# Minibinder design review: a plasmid stabilization protein

The target is a plasmid stabilization protein from the Terrabacteria group.

Target sequence: MMRWTMDKGPQYKVIVSERARQMLAGHVRFLAQKSPDAARRTKNELMNAIRSLSTMPERFPFLNAEFIPLNKYHKIFVEKWCLILYQIKDQTVYVDYIVDCRQDYGWLIR

Starting binder sequence: DNLLEKIGENEVGPFGLSAEELRDIFTVFVVIITLVIENAKSPKVKKQAKQLLKKLKKLILKGVKVSKDELEEIYKELPKLVDKFPATQ

Modelled complex:
């Protein structure tokens, strides 16, 4: 059943926040209006990056940004413009934000 | 500097935004502005992004006392910076 492998150390639980889910869905929906193929590829790339965090999540660099603790968020770039931000706590990965700088985030204020 | 962490968890501002909601908004704004500062080729765009970040700092220091109008002012400036940010293939 479970196969013992030595490939990457322990497996982490990956939890995607409601905010990050909203951001992912909005980005994919926007792209689908312009190019269904681009939307599918972007969704797949984002989901694959997120799933990959179940092993060796420390491999990606920390976000360095003003007003945010230096060791709080790791970052992954997807498609140059989309950034996945996550924290590691114990053996759980919390994906807190999926930010595409091209998207309208005014809905956060309303 | 840990300004975003200093916004109290159980505080609610006069316009109903919680500290958690504000932290999400500020985090998104800080991340976008940081990406512009790091990747813009134009010194003018970098300067504008840094000025916007300083303005954002003032709002973060207000915490839950920030108004929606003040947040909207920052939000309206973001597209101007991103449009100048190279969106090449």
């Amino acid at each position: 059943m479970m196969r013992w492998t030595m490939d990457k150390g322990p497996q982490y639980k990956v939890i995607v926040s409601e905010r990050a889910r909203q951001m992912l869905a909005g980005h994919v929906r926007f792209l689908a209006q312009k190019s269904p193929d681009a939307a599918r590829r972007t969704k797949n790339e984002l989901m694959n990056a997120i799933r990959s965090l179940s092993t060796m999540p420390e491999r990606f660099p920390f976000l360095n940004a003003e007003f945010i603790p230096l060791n709080k968020y790791h970052k992954i770039f997807v498609e140059k413009w989309c950034l996945i931000l996550y924290q590691i706590k114990d053996q759980t990965v919390y994906v807190d934000y999926i930010v595409d700088c091209r998207q309208d985030y005014g809905w956060l204020i309303r | 500097d840990n300004l975003l962490e200093k916004i109290g968890e159980n505080e609610v501002g006069p316009f109903g935004l919680s500290a958690e909601e504000l932290r999400d908004i500020f985090t998104v704004f800080v991340v976008i502005i940081t990406l512009v500062i790091e990747n813009a080729k134009s010194p003018k765009v970098k300067k504008q992004a840094k000025q916007l970040l300083k303005k954002l700092k003032k709002l973060i220091l207000k915490g839950v006392k920030v108004s929606k109008d003040e947040l909207e002012e920052i939000y309206k400036e973001l597209p101007k910076l991103v449009d100048k940010f190279p969106a090449t293939q």

All structures and binding effects described here are inferred by computation, not observed in experiments.

## The target's A65–F67 loop and C-terminal tail

Design 1 makes the mutations T34V and L53Y in the starting binder, and predicted binding is reduced. V34 lies against target A65, as the threonine does. Y53 keeps the leucine's contact with target F67 and trades packing on E66 for a hydrogen bond to its backbone. Meanwhile, binder D1 and L4 lose their backbone hydrogen bonds to the same loop, which may outweigh the new bond. The starting sequence remains the running best.

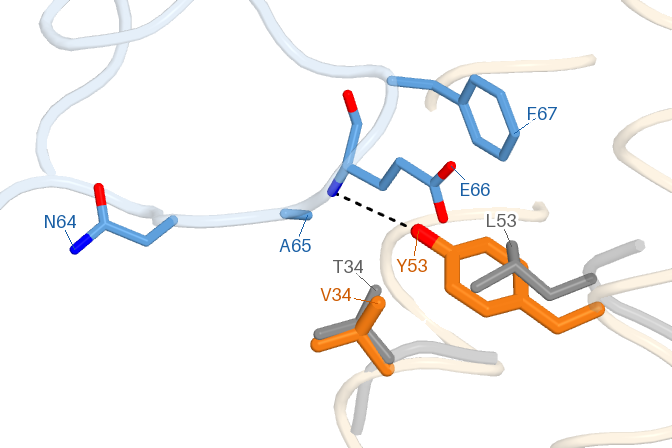
L53Y and T34V beside target N64, A65, E66 and F67, with old side chains gray, new ones orange and target residues blue. Only one of the repeated predictions is pictured each time, with dashes for its possible hydrogen bonds; the text follows the consensus of the predictions, so the two can differ.

Design 2 combines E38G with Y75L and leaves predicted binding essentially unchanged. Binder E38 only grazes target N64, so glycine gives up little. Binder Y75 hydrogen-bonds to target D104 and lies across D104, Y105, G106 and I109, of which leucine retains G106 and I109. The tyrosine's extra reach therefore seems dispensable in this pairing, but neither mutation is kept.

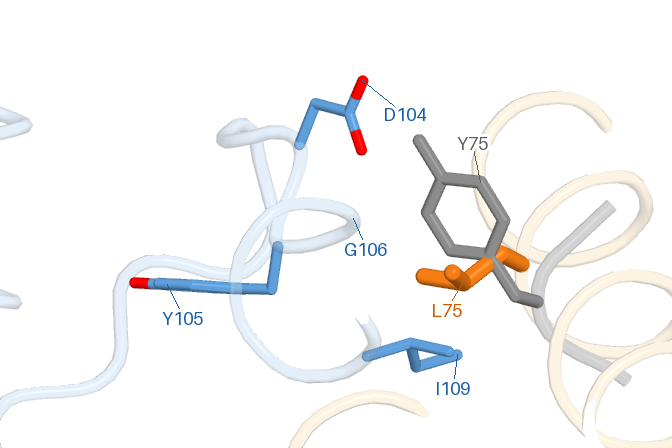
Y75L with target D104, Y105, G106 and I109.

## The surfaces around target W81 and I109

Design 3 introduces L17M and P86I, for a predicted gain. In a binder loop, M17 settles against target I109, which the leucine scarcely reaches. In helix 4, I86 turns the proline's marginal contact with target W81 into packing on both W81 and R102. Isoleucine offers a larger nonpolar surface to the indole ring, and removing proline may also steady the helix. Either mutation could be responsible, and both pass into the new running best.

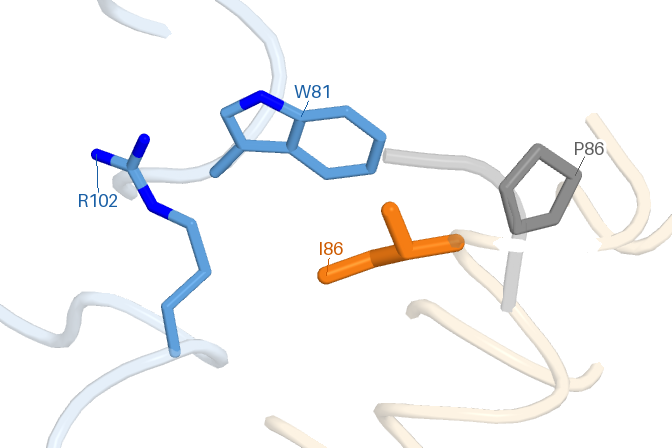
P86I next to target W81 and R102.

Design 4 carries I25E and V82E, and the modelled interaction gets weaker. Each glutamate keeps its predecessor's partner, target L108 for position 25 and target C101 for position 82. However, binder I32 loses target C101, and binder K68 and L71 come away from target I109. A likely cause is the cost of putting charges against nonpolar side chains, where they shed water without gaining a salt bridge.

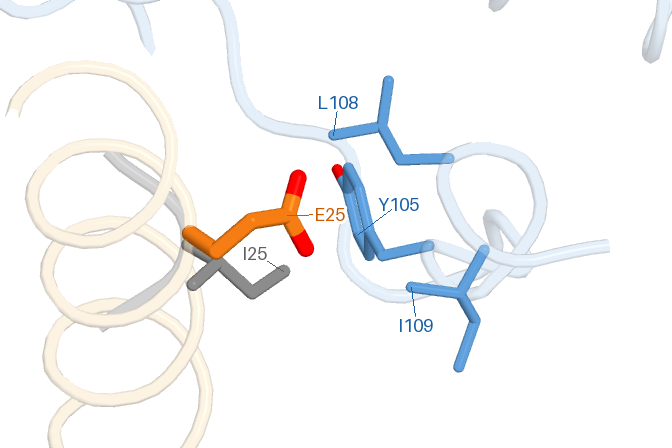
I25E with target Y105, L108 and I109.

## The binder's N-terminus and target F77

Design 5, with E5R and L35R, is disfavored by the calculation. Binder E5 rests on target P69 and forms a salt bridge with K72, whereas arginine, which shares the lysine's charge, finds no lasting partner. R35 still meets target F77 and adds a hydrogen bond to the K80 backbone, but gives up L83. The salt bridge from binder E38 to target K75 also disappears, so lost charge pairing plausibly contributes.

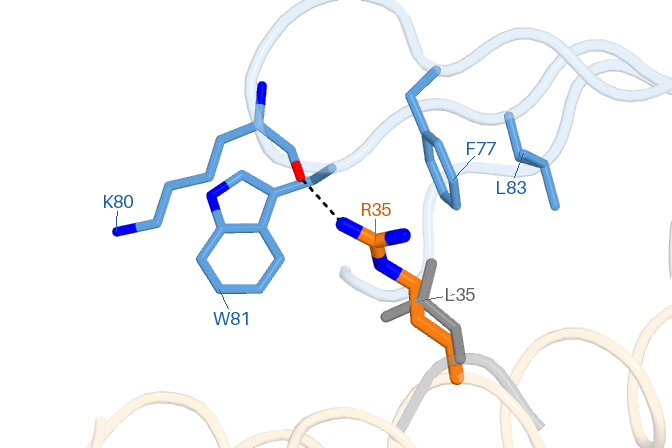
L35R among target F77, K80, W81 and L83.

Design 6 pairs L4G with R23S, and the predicted effect is negative. Binder L4 nestles against target F67 and I68 and shares a backbone hydrogen bond with F67. Glycine holds none of this, and neighboring binder L3 and E5 lose contacts too. A new salt bridge from binder K57 to target E66 evidently does not compensate. S23 gives up only a faint contact with target Y97, which makes the loosened N-terminus the likelier explanation.

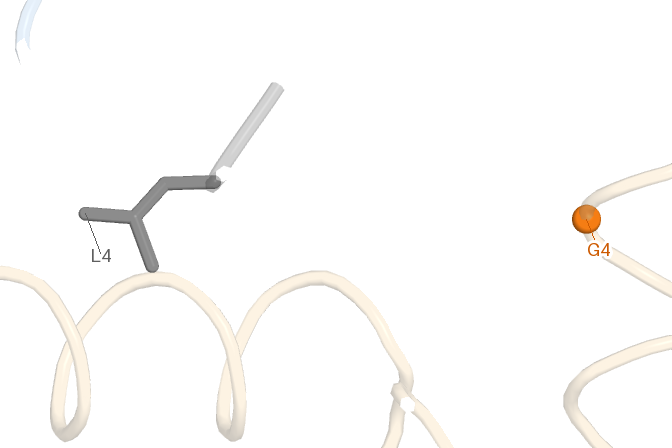
L4G, with the old binder laid onto the new pose and no target residue near enough to draw.

## Around target F67

Design 7 makes M17L and L53M, with no appreciable change in predicted binding. Back at leucine, position 17 again only skims target I109. M53 stays on target F67 but leaves E66. Unless the two effects cancel, M17 is not essential, which points indirectly to P86I as the more useful half of design 3. The running best keeps M17 and L53.

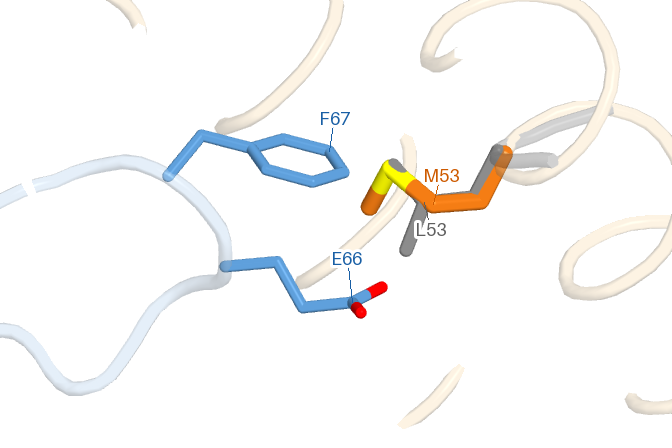
L53M beside target E66 and F67.

In design 8, I60R and E72A give a predicted loss. R60 still touches target F67, but brings a charged group to a ring that isoleucine covers with hydrocarbon alone. Although other binder residues pick up contacts along this loop, binder N2, L3 and L4 each lose one, including the backbone bond from L4 to target F67. A72 sheds only a glancing contact with target I109, so disturbance around F67 is the more plausible cause.

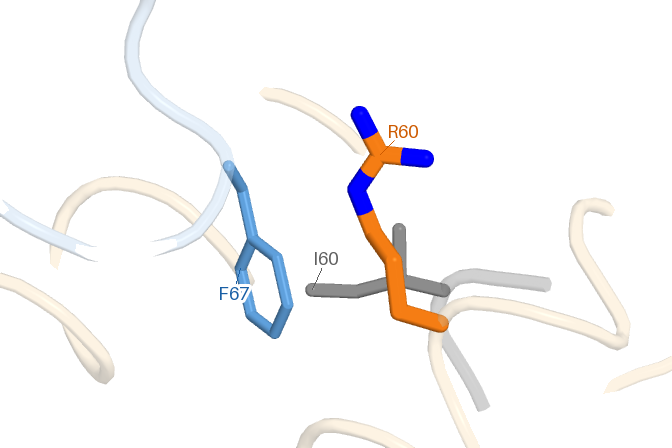
I60R against target F67.

Design 9 applies L4R and E5Q, and predicted binding is reduced. R4 abandons the leucine's packing and backbone bond and sits near the positive charge of target K72. Q5 loses both the salt bridge to that lysine and the contact with target P69. An attraction is thus replaced by a probable repulsion. Binder L53 also leaves the loop, and a salt bridge from binder K57 to target E66 again fails to make up the difference.

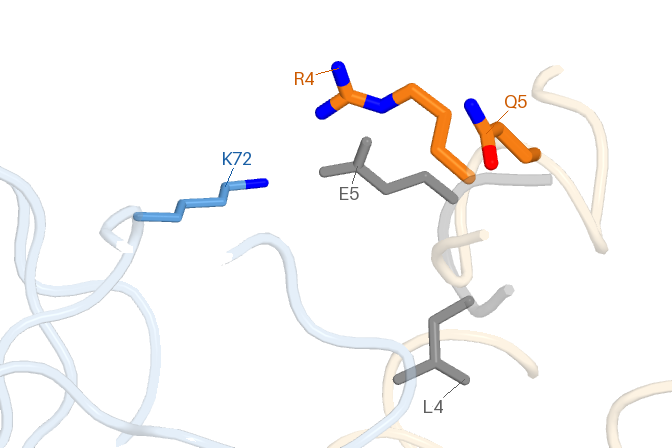
L4R and E5Q near target K72, with the old binder laid onto the new pose.

## Binder helix 2 on the target's Y97–D100 strand

Design 10 has M17F and V28I, and the predicted effect is neutral. F17 lies on target I109 just as methionine does. I28 keeps target Y105 and L108 while exchanging V99 for M23 and Y97. This nonpolar site appears to accommodate an extra carbon without rewarding it, and neither mutation is carried forward.

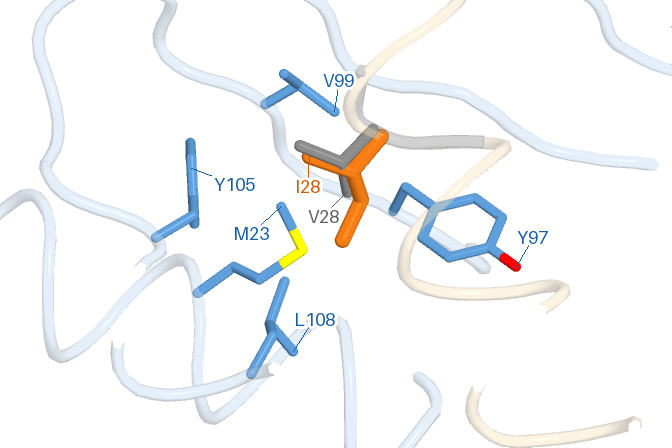
V28I among target M23, Y97, V99, Y105 and L108.

Design 11 brings I32F and K68N, and the predicted loss is large. F32 retains the isoleucine's contacts with target V99, C101 and Y105 and adds D100. N68 loses target I109, though it also removes a positive charge from beside R110. Farther away, binder N2, L4 and E38 all lose interactions. The ring may be too bulky for its site and shift the whole binder, but its effect cannot be separated from that of K68N.

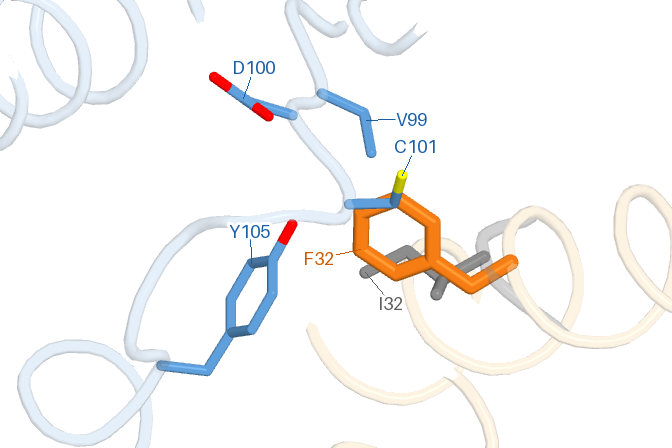
I32F with target V99, D100, C101 and Y105.

With T27Y and N39W in design 12, the modelled interaction gets weaker. Binder T27 touches target Y97, and tyrosine extends this to I68 and Y73. W39 rests on target F77, which asparagine hardly reaches. Both rings add packing, so the contacts do not explain the result.

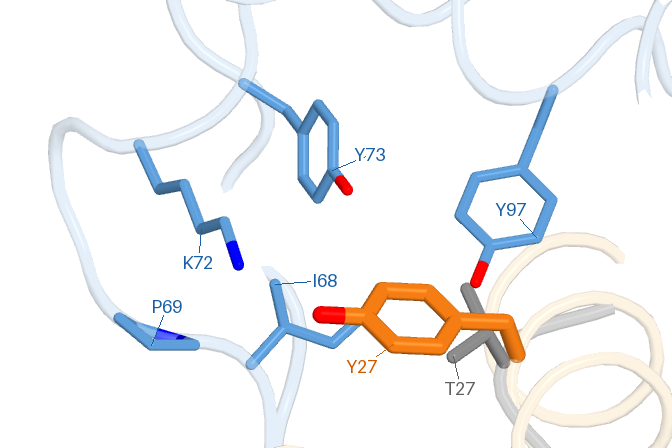
T27Y with target I68, P69, K72, Y73 and Y97.

## Target F67 and the K75–L83 surface

Design 13 makes the conservative mutations L3I and K57R and is disfavored by the calculation. Both new side chains still lean on target F67, but the backbone hydrogen bonds to it from binder positions 3 and 4 are gone. Binder V28 also loses target V99, and binder K68 loses I109. Isoleucine branches close to the backbone and may hinder the local geometry those bonds need, although K57R could contribute.

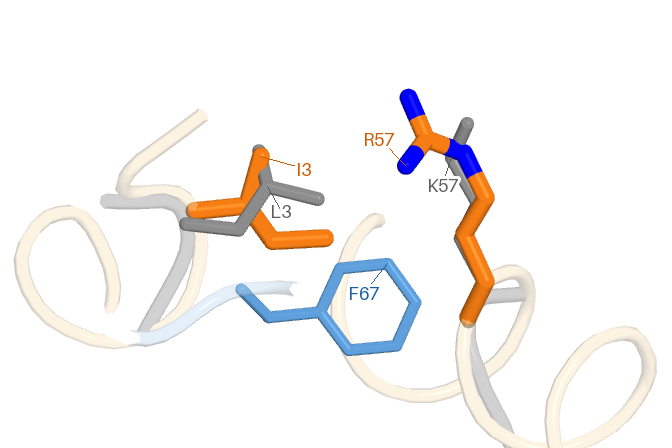
K57R and L3I around target F67.

Design 14 combines L35Q and E38K, and predicted binding is about the same. Q35 preserves the leucine's contacts with target F77 and L83 and reaches C101, which binder V82 releases. K38 replaces a salt bridge to target K75 with a nearby like charge. That reversal is tolerated here, suggesting that this salt bridge contributes little. The running best is unchanged.

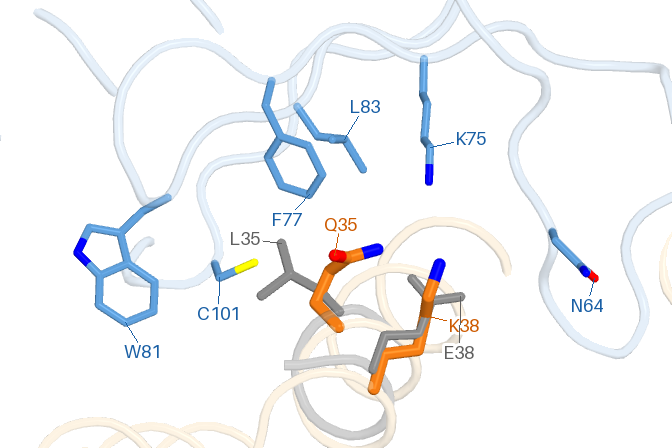
L35Q and E38K with target N64, K75, F77, W81, L83 and C101.

## The nonpolar center around target L85 and V99

Design 15, carrying M17I and V28T, shows neither a predicted gain nor a loss. I17 no longer holds target I109, another sign that this loop contact is optional. T28 keeps target Y105 and L108 and swaps V99 for M23. Threonine has nearly the shape of valine, which may be why its hydroxyl is tolerated. Neither mutation is adopted.

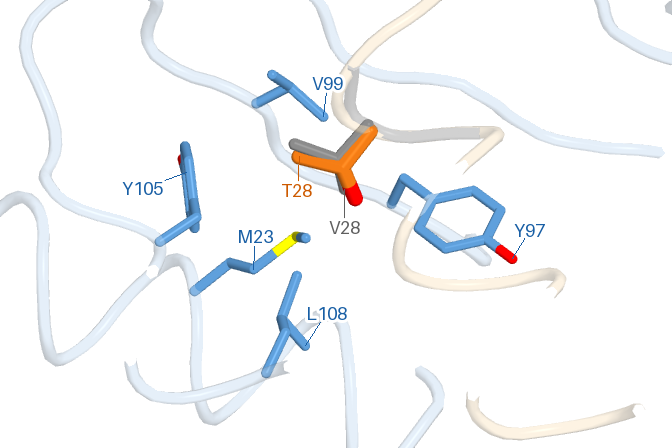
V28T among target M23, Y97, V99, Y105 and L108.

Design 16 introduces N2I and V31W, and predicted binding is sharply reduced. Binder V31 fits against target L85 and V99. Tryptophan loses V99 and spreads over target L63, A65, I68, Y73, L85 and Y97. Binder position 2 moves from target P69 to F67, while binder L3 and L53 both lose F67. The indole probably wedges into a space suited to a small residue and disturbs the fit along the loop, though N2I may share the blame.

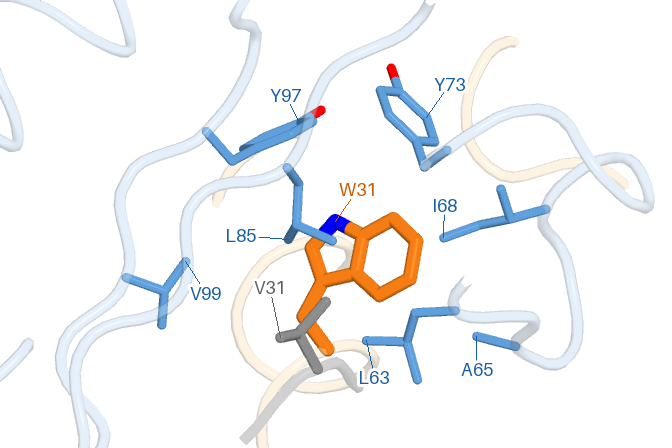
V31W with target L63, A65, I68, Y73, L85, Y97 and V99.

## Binder helices 4 and 2 against target W81 and the tail

In design 17, the mutations are E72L and F85M, and predicted binding is improved. L72 sits against target I109, giving it a nonpolar partner where glutamate makes only passing contact. M85 stays on target W81, and its flexible chain may fit the indole more easily than phenylalanine. Binder L35 shifts from target F77 and L83 onto W81, and binder E38 loses its salt bridge to target K75. Neither mutation is tested alone, and both join the running best.

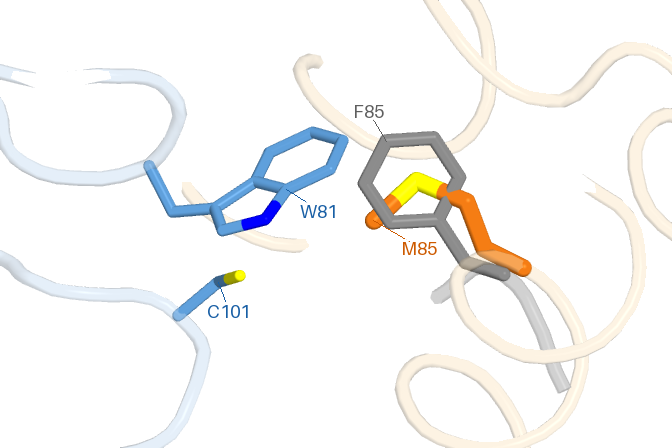
F85M beside target W81 and C101.

Design 18 adds M17I and V28A, and the predicted effect is negative. I17 again lets go of target I109. Binder V28 lies against target Y97, V99 and Y105, whereas alanine only brushes M23 and V99. Binder E21 also loses its packing on target R110. Because M17I is tolerated in design 15, an underfilled site at position 28 is the likelier cause, although the two backgrounds differ.

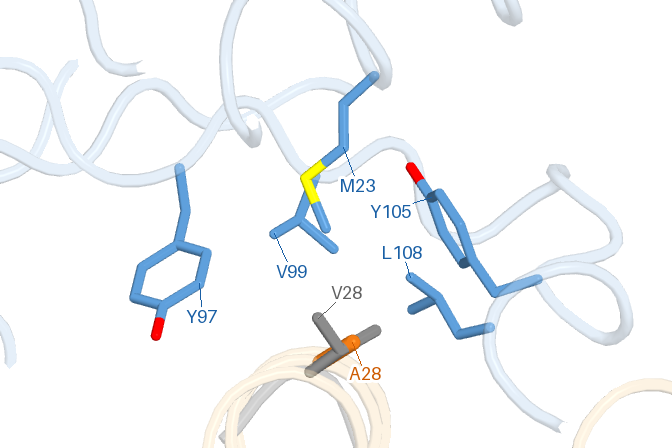
V28A among target M23, Y97, V99, Y105 and L108.

## The whole interface

The overall best is design 17, which carries L17M, E72L, F85M and P86I. Its predicted binding is greatly improved over the start, and its interface is modelled with confidence.

Final binder sequence: DNLLEKIGENEVGPFGMSAEELRDIFTVFVVIITLVIENAKSPKVKKQAKQLLKKLKKLILKGVKVSKDELLEIYKELPKLVDKMIATQ

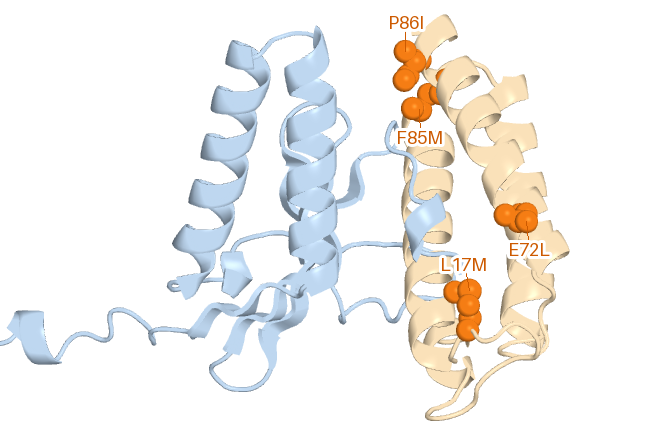
The final complex, with the target pale blue, the binder pale orange and side chains that differ from the start as orange spheres.

At the center, the predictions favor compact, mostly nonpolar side chains on helix 2, with binder V28, V31 and I32 covering target L85, Y97, V99, C101 and Y105. Position 28 accepts valine, isoleucine or threonine, while alanine appears too small. The two largest predicted losses include an aromatic residue at position 31 or 32.

Along the target's F67–K72 loop, the calculation favors backbone hydrogen bonds from the binder's N-terminus, leucines at positions 3 and 4, and an acidic residue at 5 facing target K72. Binder L53 and I60 supply aliphatic cover for target F67, with methionine tolerated at 53.

The predicted gains come with aliphatic or methionine side chains on the flanks: binder M85 and I86 at target W81, and binder L72 and the more replaceable M17 at target I109. Binder D24 and E21 form salt bridges with target R19 and R110, respectively, but no design tests them.

Since mutations always come in pairs, these assignments are inferences. Taken together, the predictions argue against charges at nonpolar binder positions 4, 25, 60 and 82, against bulky rings along helix 2, and against any added contact that costs the N-terminal backbone bonds.